# Reading a nanobody interface, substitution by substitution

The target was an AMP-dependent synthetase/ligase domain-containing protein from Prosthecomicrobium hirschii, possibly just one domain of it.

Target sequence: MAFVQSDLDALDAAMRGGVKSLRTADGKTIEYQSVSDYQRLRAMMLDDIAAASPARVSRSLVVGHDRG

The site spanned the target's N-terminus, a pair of short strands and one face of a helix. The binder was a 125-residue nanobody, numbered here sequentially along its chain rather than by an antibody scheme.

Starting design: QVQLVESGGGSVQAGGSLRLSCVASGDTSSLKLMGWFRQAPGKEREGVAALPTDSGITYYADSVKGRFTVSLDNAKNTVYLQMNSLKPEDTALYYCAAANRSSYSDPFSLDYDYWGQGTQVTVSA

At the start, CDR2 lay against the helix, while T58 and framework residue Y60 formed backbone hydrogen bonds with the target's E31 and T29. Framework residue D62 made a salt bridge with target R23, and CDR3 reached target M1, F3, K28 and D48.

All structures and binding effects here were model predictions, and experiments might show otherwise. In each round, a script altered the running best, and the variant was compared with it.

## The helix face and its neighboring strand

Round 1 combined G56N and S105R. The backbone of G56, in CDR2, had hydrogen-bonded to target D37, while S105, in CDR3, had touched target F3 and hydrogen-bonded to target D48. The variant was predicted to bind much more weakly. R105 gained a salt bridge with target D48 but left F3, and N56 traded its hydrogen bond for contact with target Q33. Either loss may have mattered, and the new charge pair did not rescue the design.

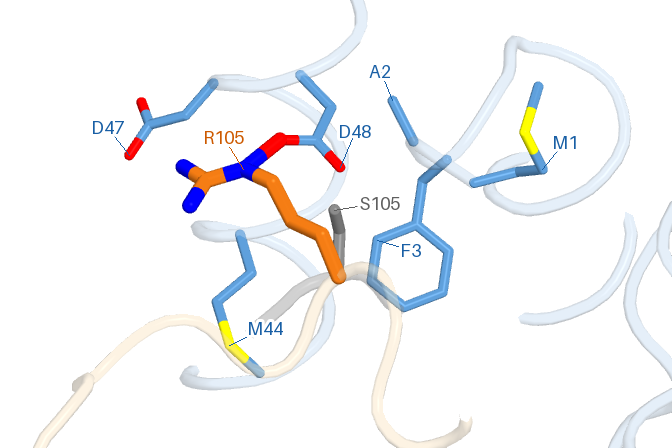
S105R near target M1, F3 and D48, with the old side chain in gray, the new one in orange and target residues in blue. Each close-up shows one of several predicted models, with close polar atoms joined by dashes; only those that persist from model to model count as bonds in the text.

Round 2 tried P52E in CDR2, where the proline had made no lasting contact with the target. Predicted affinity decreased sharply. The variant could not be placed reliably on the target, so the cause was uncertain. Glutamate might have seemed a partner for nearby target R40, but a charge can be costly if it is partly buried without a well-placed counterpart.

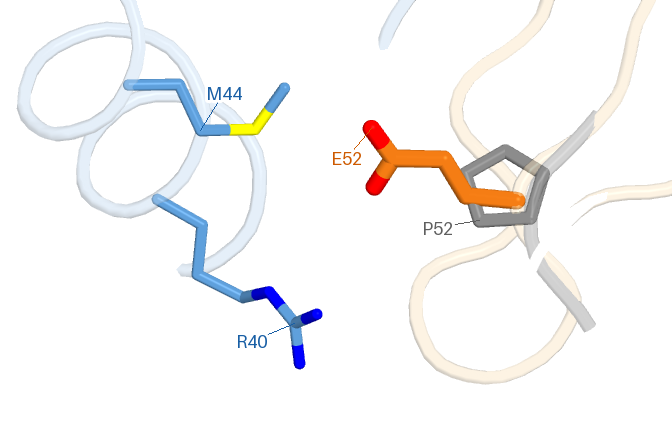
P52E beside target R40 and M44.

Round 3 made Y59S, replacing a CDR2 ring that had rested against target I30. The variant underperformed in silico. Serine only grazed target T29 and I30, and the binder's K65 now sat near the similarly charged target R23. The small polar side chain probably left too much of the hydrophobic isoleucine uncovered.

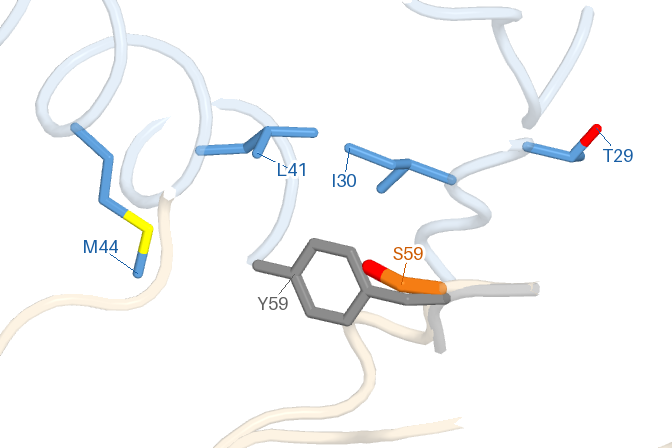
Y59S with target T29, I30, L41 and M44.

Round 4 paired S55H in CDR2 with P107Y in CDR3. S55 had brushed target D37 and R40, and P107 had leaned on target K28. The predicted effect was strongly negative. No trustworthy pose emerged; either of the larger rings might have crowded the interface, but their effects could not be separated.

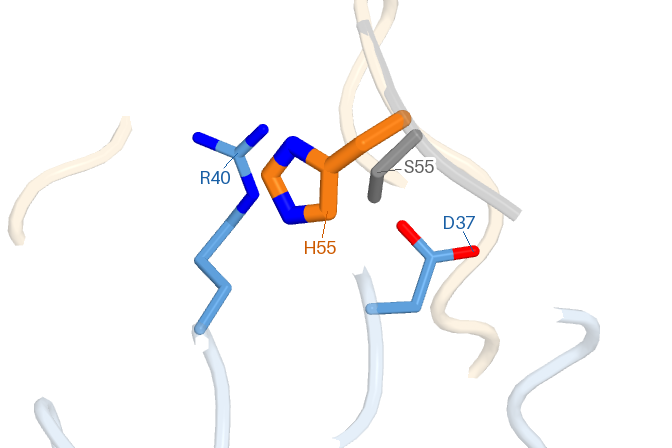
S55H near target D37 and R40.

Round 5 changed two CDR3 residues, with S105L and F108W. S105 had contacted target F3 and D48, and F108 had lain against target K28. This design was far inferior by the score. W108 still met the target lysine, whereas L105 held no consistent contact. Leucine cannot replace a hydroxyl's hydrogen bond, which offered one explanation, although the bulkier tryptophan may also have contributed.

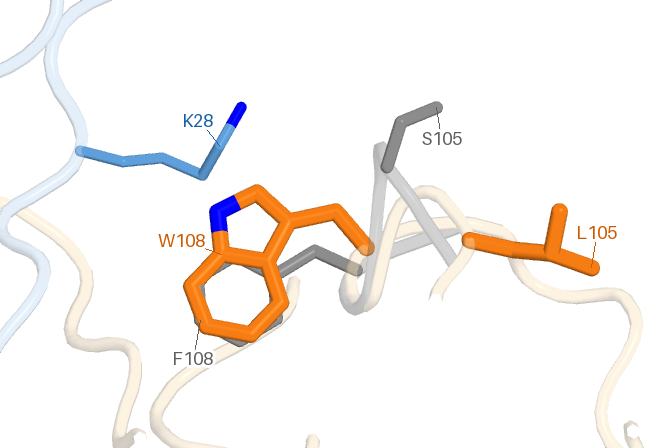
S105L and F108W with target K28, the old binder overlaid on the new pose.

Round 6 introduced T58D, at the CDR2 position whose backbone paired with target E31. Predicted affinity decreased. The backbone hydrogen bond survived, and G56 gained one to the backbone of target Q33, but the aspartate placed a negative charge close to the target glutamate. Repulsion was the likely cost: even a residue that binds through its backbone needs a compatible side chain.

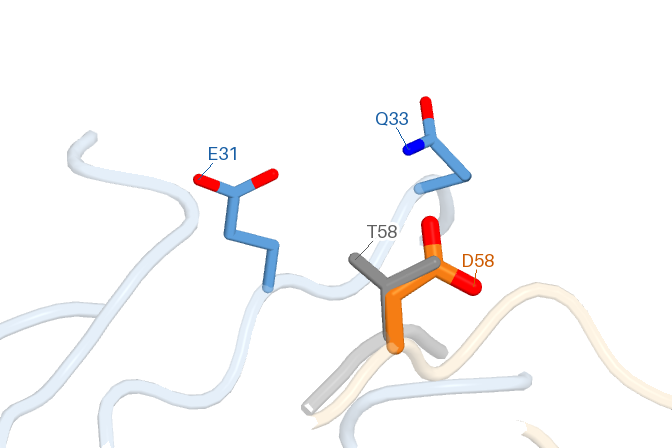
T58D alongside target E31 and Q33.

Round 7 trimmed one carbon from CDR2 with I57V, where isoleucine had nestled against target D37 and L41. The variant was predicted to bind more weakly. Valine reached the same two residues, so the contacts alone did not explain the decline. It may simply have filled the space less snugly.

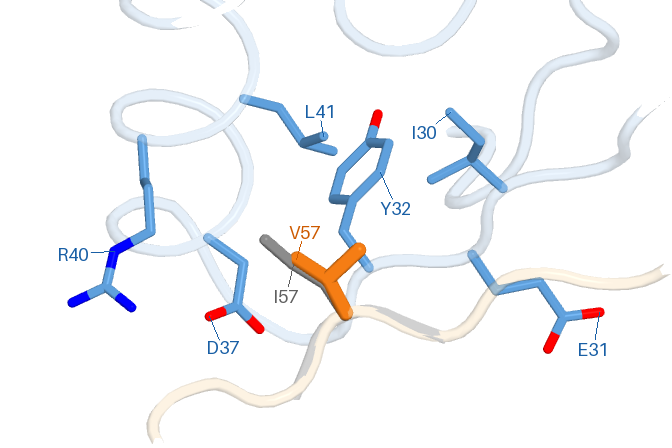
I57V among target D37, R40 and L41.

## CDR3 and the CDR2 turn

Round 8 brought together S102A and P107V in CDR3. S102 had no persistent target contact, and P107 had touched target K28. The pair outperformed the starting design in silico and became the running best. A102 remained out of contact, while V107 still met target K28. Valine might have suited the hydrocarbon stem of the lysine, or either substitution might have altered the loop's shape, but neither was tested alone.

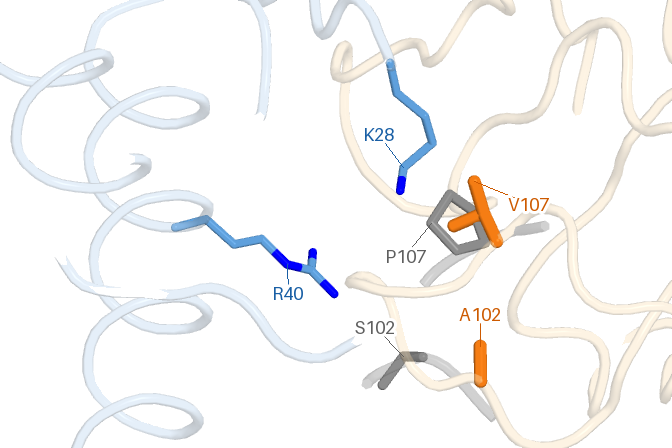
P107V and S102A with target K28 and R40.

Round 9 tested S55G, removing a side chain that had only skimmed target D37 and R40. The predicted effect was negative and large. Glycine skimmed the same residues, but neighboring G56 lost its hydrogen bond to target D37 and bonded to the backbone of target Q33 instead. This suggested that serine helped hold the turn in shape despite making little contact itself.

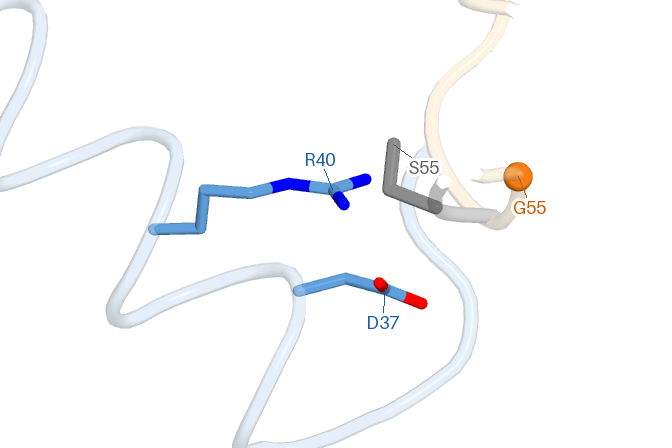
S55G next to target D37 and R40.

Round 10 joined G56F with F108L. G56 had supplied the backbone hydrogen bond to target D37, and F108 had contacted target K28. The variant underperformed badly in silico. F56 lay against target Q33 without that bond, as N56 had done. L108 kept its contact with target K28, but V107 lost its own. Both loops were disturbed, so the blame could not be assigned to one.

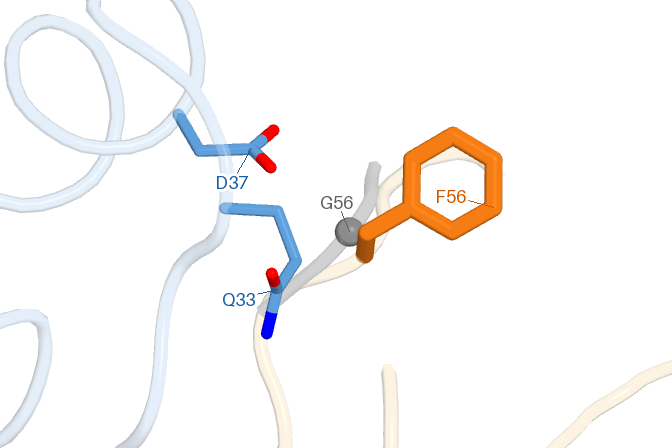
G56F near target Q33 and D37.

Round 11 made G56S alone, again replacing the glycine bonded to target D37. It was inferior by the score. Serine preserved the backbone hydrogen bond and added contact with target Q33, so no lost interaction accounted for the result. Glycine can adopt backbone angles that strain other residues, and a need for that freedom would fit all three replacements tried here.

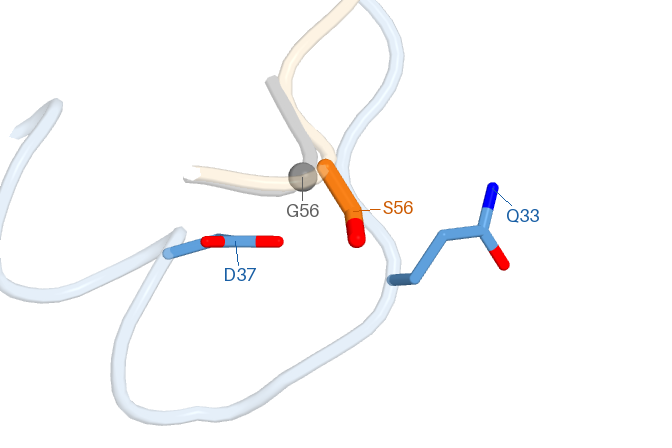
G56S with target Q33 and D37.

Round 12 applied D106G in CDR3, where aspartate had hydrogen-bonded to the backbone of target M1. Predicted affinity fell steeply. Glycine made only glancing contact with that methionine. The substitution probably removed an anchor at the target's N-terminus and may also have loosened the loop.

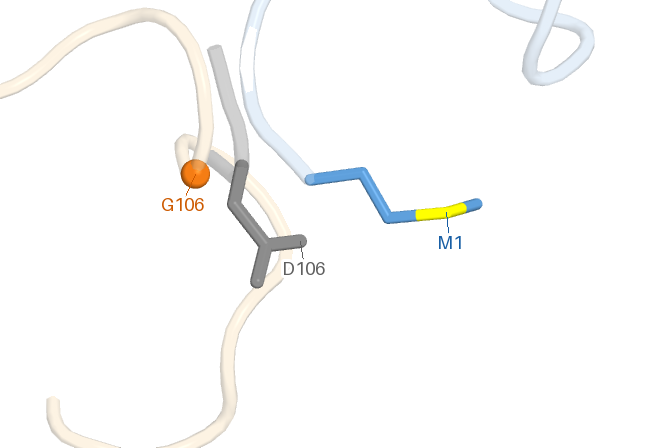
D106G beside target M1.

## Between the helix and the N-terminus

Round 13 tried I57M at the CDR2 position touching target D37 and L41. The design was predicted to bind far more weakly. Methionine retained both contacts and even reached target M44, so a longer reach was no guarantee of improvement. The flexible, unbranched chain may have fitted less well than isoleucine, though the contacts did not establish why.

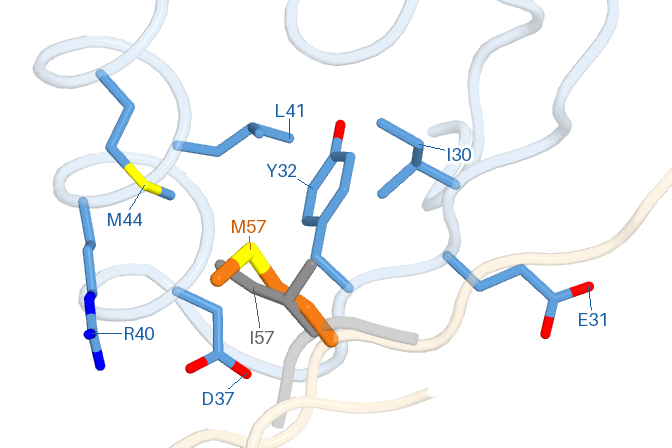
I57M among target D37, L41 and M44.

Round 14 combined D54N and S105I. D54, in CDR2, had formed a salt bridge with target R40. In the running best, S105 had hydrogen-bonded to target M1, K28 and D48 and touched target A2 and F3. The predicted effect was heavily negative. N54 kept only a hydrogen bond to target R40, involving the backbone, and I105 engaged only target M1. D106 gained a salt bridge with target K28, which apparently could not offset the losses, though the share due to each substitution remained unknown.

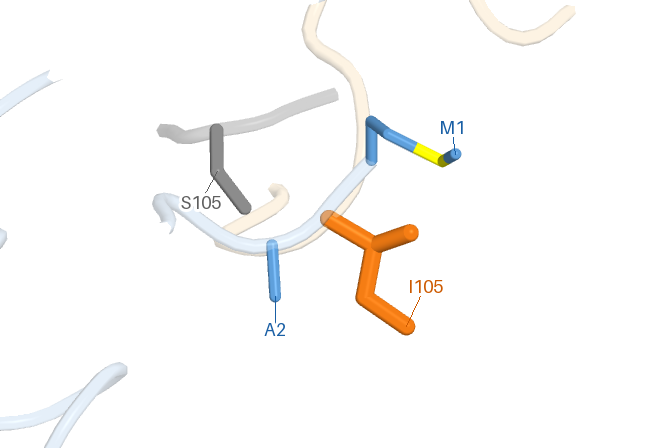
S105I near target M1 and A2, with the old binder superimposed on the new pose.

Round 15 made P52M, at the CDR2 proline that had lacked a stable target contact. Predicted affinity increased, and the substitution joined S102A and P107V in the running best. Methionine settled against target R40 and M44, although I57 lost contact with target L41. A flexible nonpolar chain plausibly suited the arginine's hydrocarbon stem and the target methionine, which would also fit the poor result with charged glutamate here.

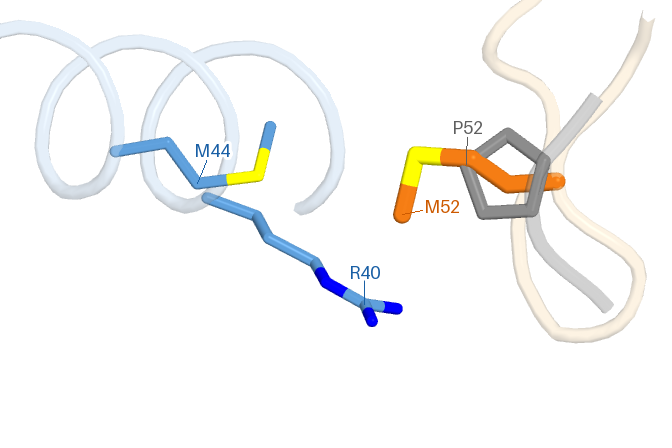
P52M with target R40 and M44.

Round 16 tested S105T. The serine had been hydrogen-bonded to target M1 and K28 and in contact with target A2 and F3. The variant was markedly inferior by the score. Threonine touched target A2 and hydrogen-bonded to target D48, but lost the other three partners. Elsewhere, I57 gained contacts with target R40 and L41, and D62 a backbone bond to target G27. Since the hydroxyl was retained, the extra methyl group was the likely problem, consistent with the larger replacements tried at this position.

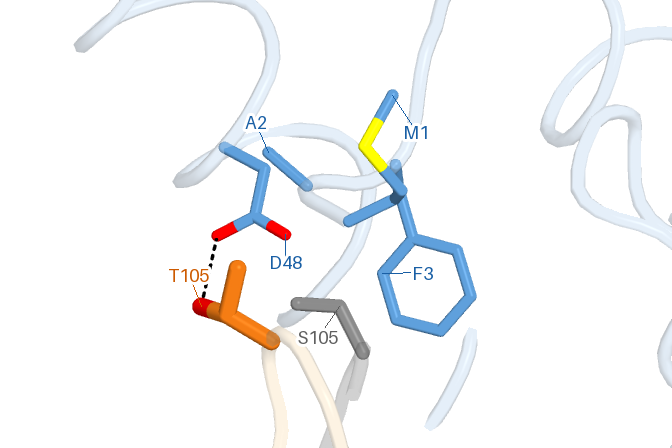
S105T among target M1, A2, F3 and D48.

## CDR2 side chains along the helix and strand

Round 17 introduced I57W, where isoleucine had been resting on target D37. The variant underperformed by a wide margin in silico. Its placement was too uncertain for contacts to be read, but the large ring may not have fitted. Together with valine and methionine, it suggested that this position was selective for both size and shape.

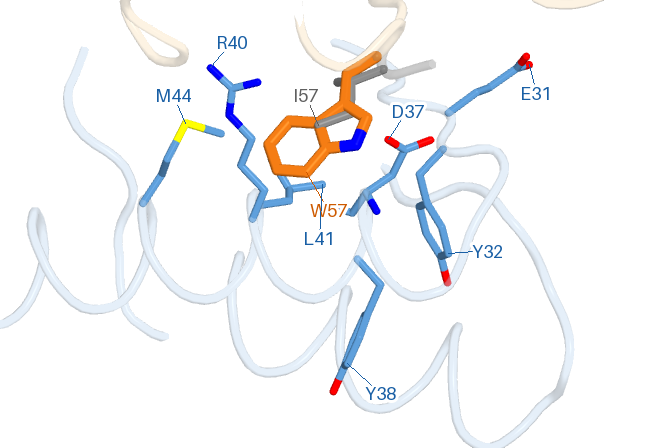
I57W near target D37, R40 and L41, with the variant overlaid on the earlier design's pose.

Round 18 made Y59F, removing the hydroxyl from the ring that lay against target I30. The design was predicted to bind more tightly and became the running best. Phenylalanine kept that contact, and I57 gained contacts with target R40 and L41. In CDR3, Y104 exchanged target M44 for M1, while S105 lost its hydrogen bond to target M1 and its contact with A2. Read alongside Y59S, this suggested that the ring was useful and the hydroxyl dispensable, although the wider shifts may have contributed.

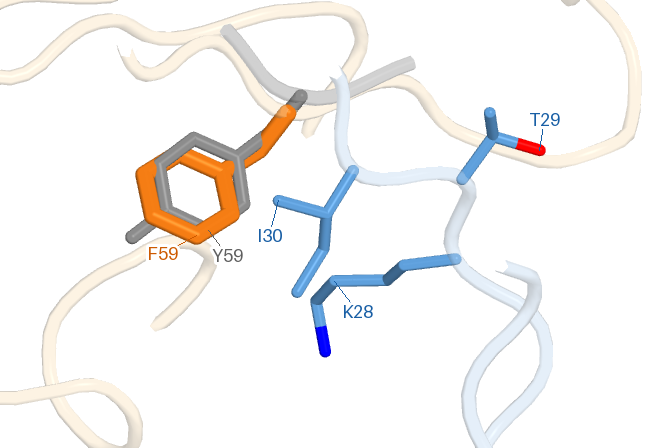
Y59F beside target K28, T29 and I30.

## The assembled interface

The best design overall carried P52M, Y59F, S102A and P107V. It was predicted to bind much more tightly than the starting design, with a confidently modelled interface.

Final design: QVQLVESGGGSVQAGGSLRLSCVASGDTSSLKLMGWFRQAPGKEREGVAALMTDSGITFYADSVKGRFTVSLDNAKNTVYLQMNSLKPEDTALYYCAAANRASYSDVFSLDYDYWGQGTQVTVSA

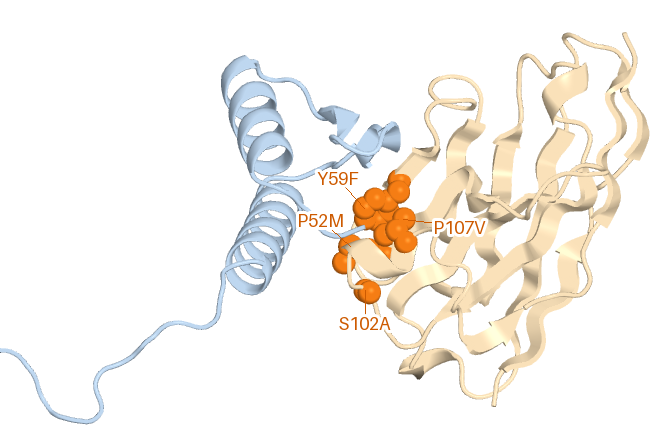
The whole final complex, with the target in pale blue, the binder in pale orange and side chains that differ from the start as orange spheres.

Along the target helix, the predictions favored a flexible nonpolar side chain at binder position 52, against target R40 and M44, and isoleucine at 57, against target D37, R40 and L41. They also favored keeping the turn made by D54, S55 and G56. The aspartate paired with target R40, though it was never changed alone, and the glycine backbone bonded to target D37.

Along the strands, the favored arrangement used backbone hydrogen bonds from T58 and Y60 to target E31 and T29, with a nonpolar aromatic ring at 59 over target I30. D62 paired with target R23, but neither it nor Y60 was varied.

In CDR3, the predictions favored a small serine at 105 and aspartate over glycine at 106, although the hydrogen bond from D106 to target M1 did not persist in the final model. V107 and F108 lay against target K28, with their individual contributions unresolved. Y104, also untested, touched the target's N-terminus and K28 and hydrogen-bonded to target T24 and D26.

The changes to avoid, according to the predictions, were acidic residues at binder positions 52 or 58, a side chain at 56, loss of the serine at 55 or the ring at 59, a different size or shape at 57, and extra bulk at 105.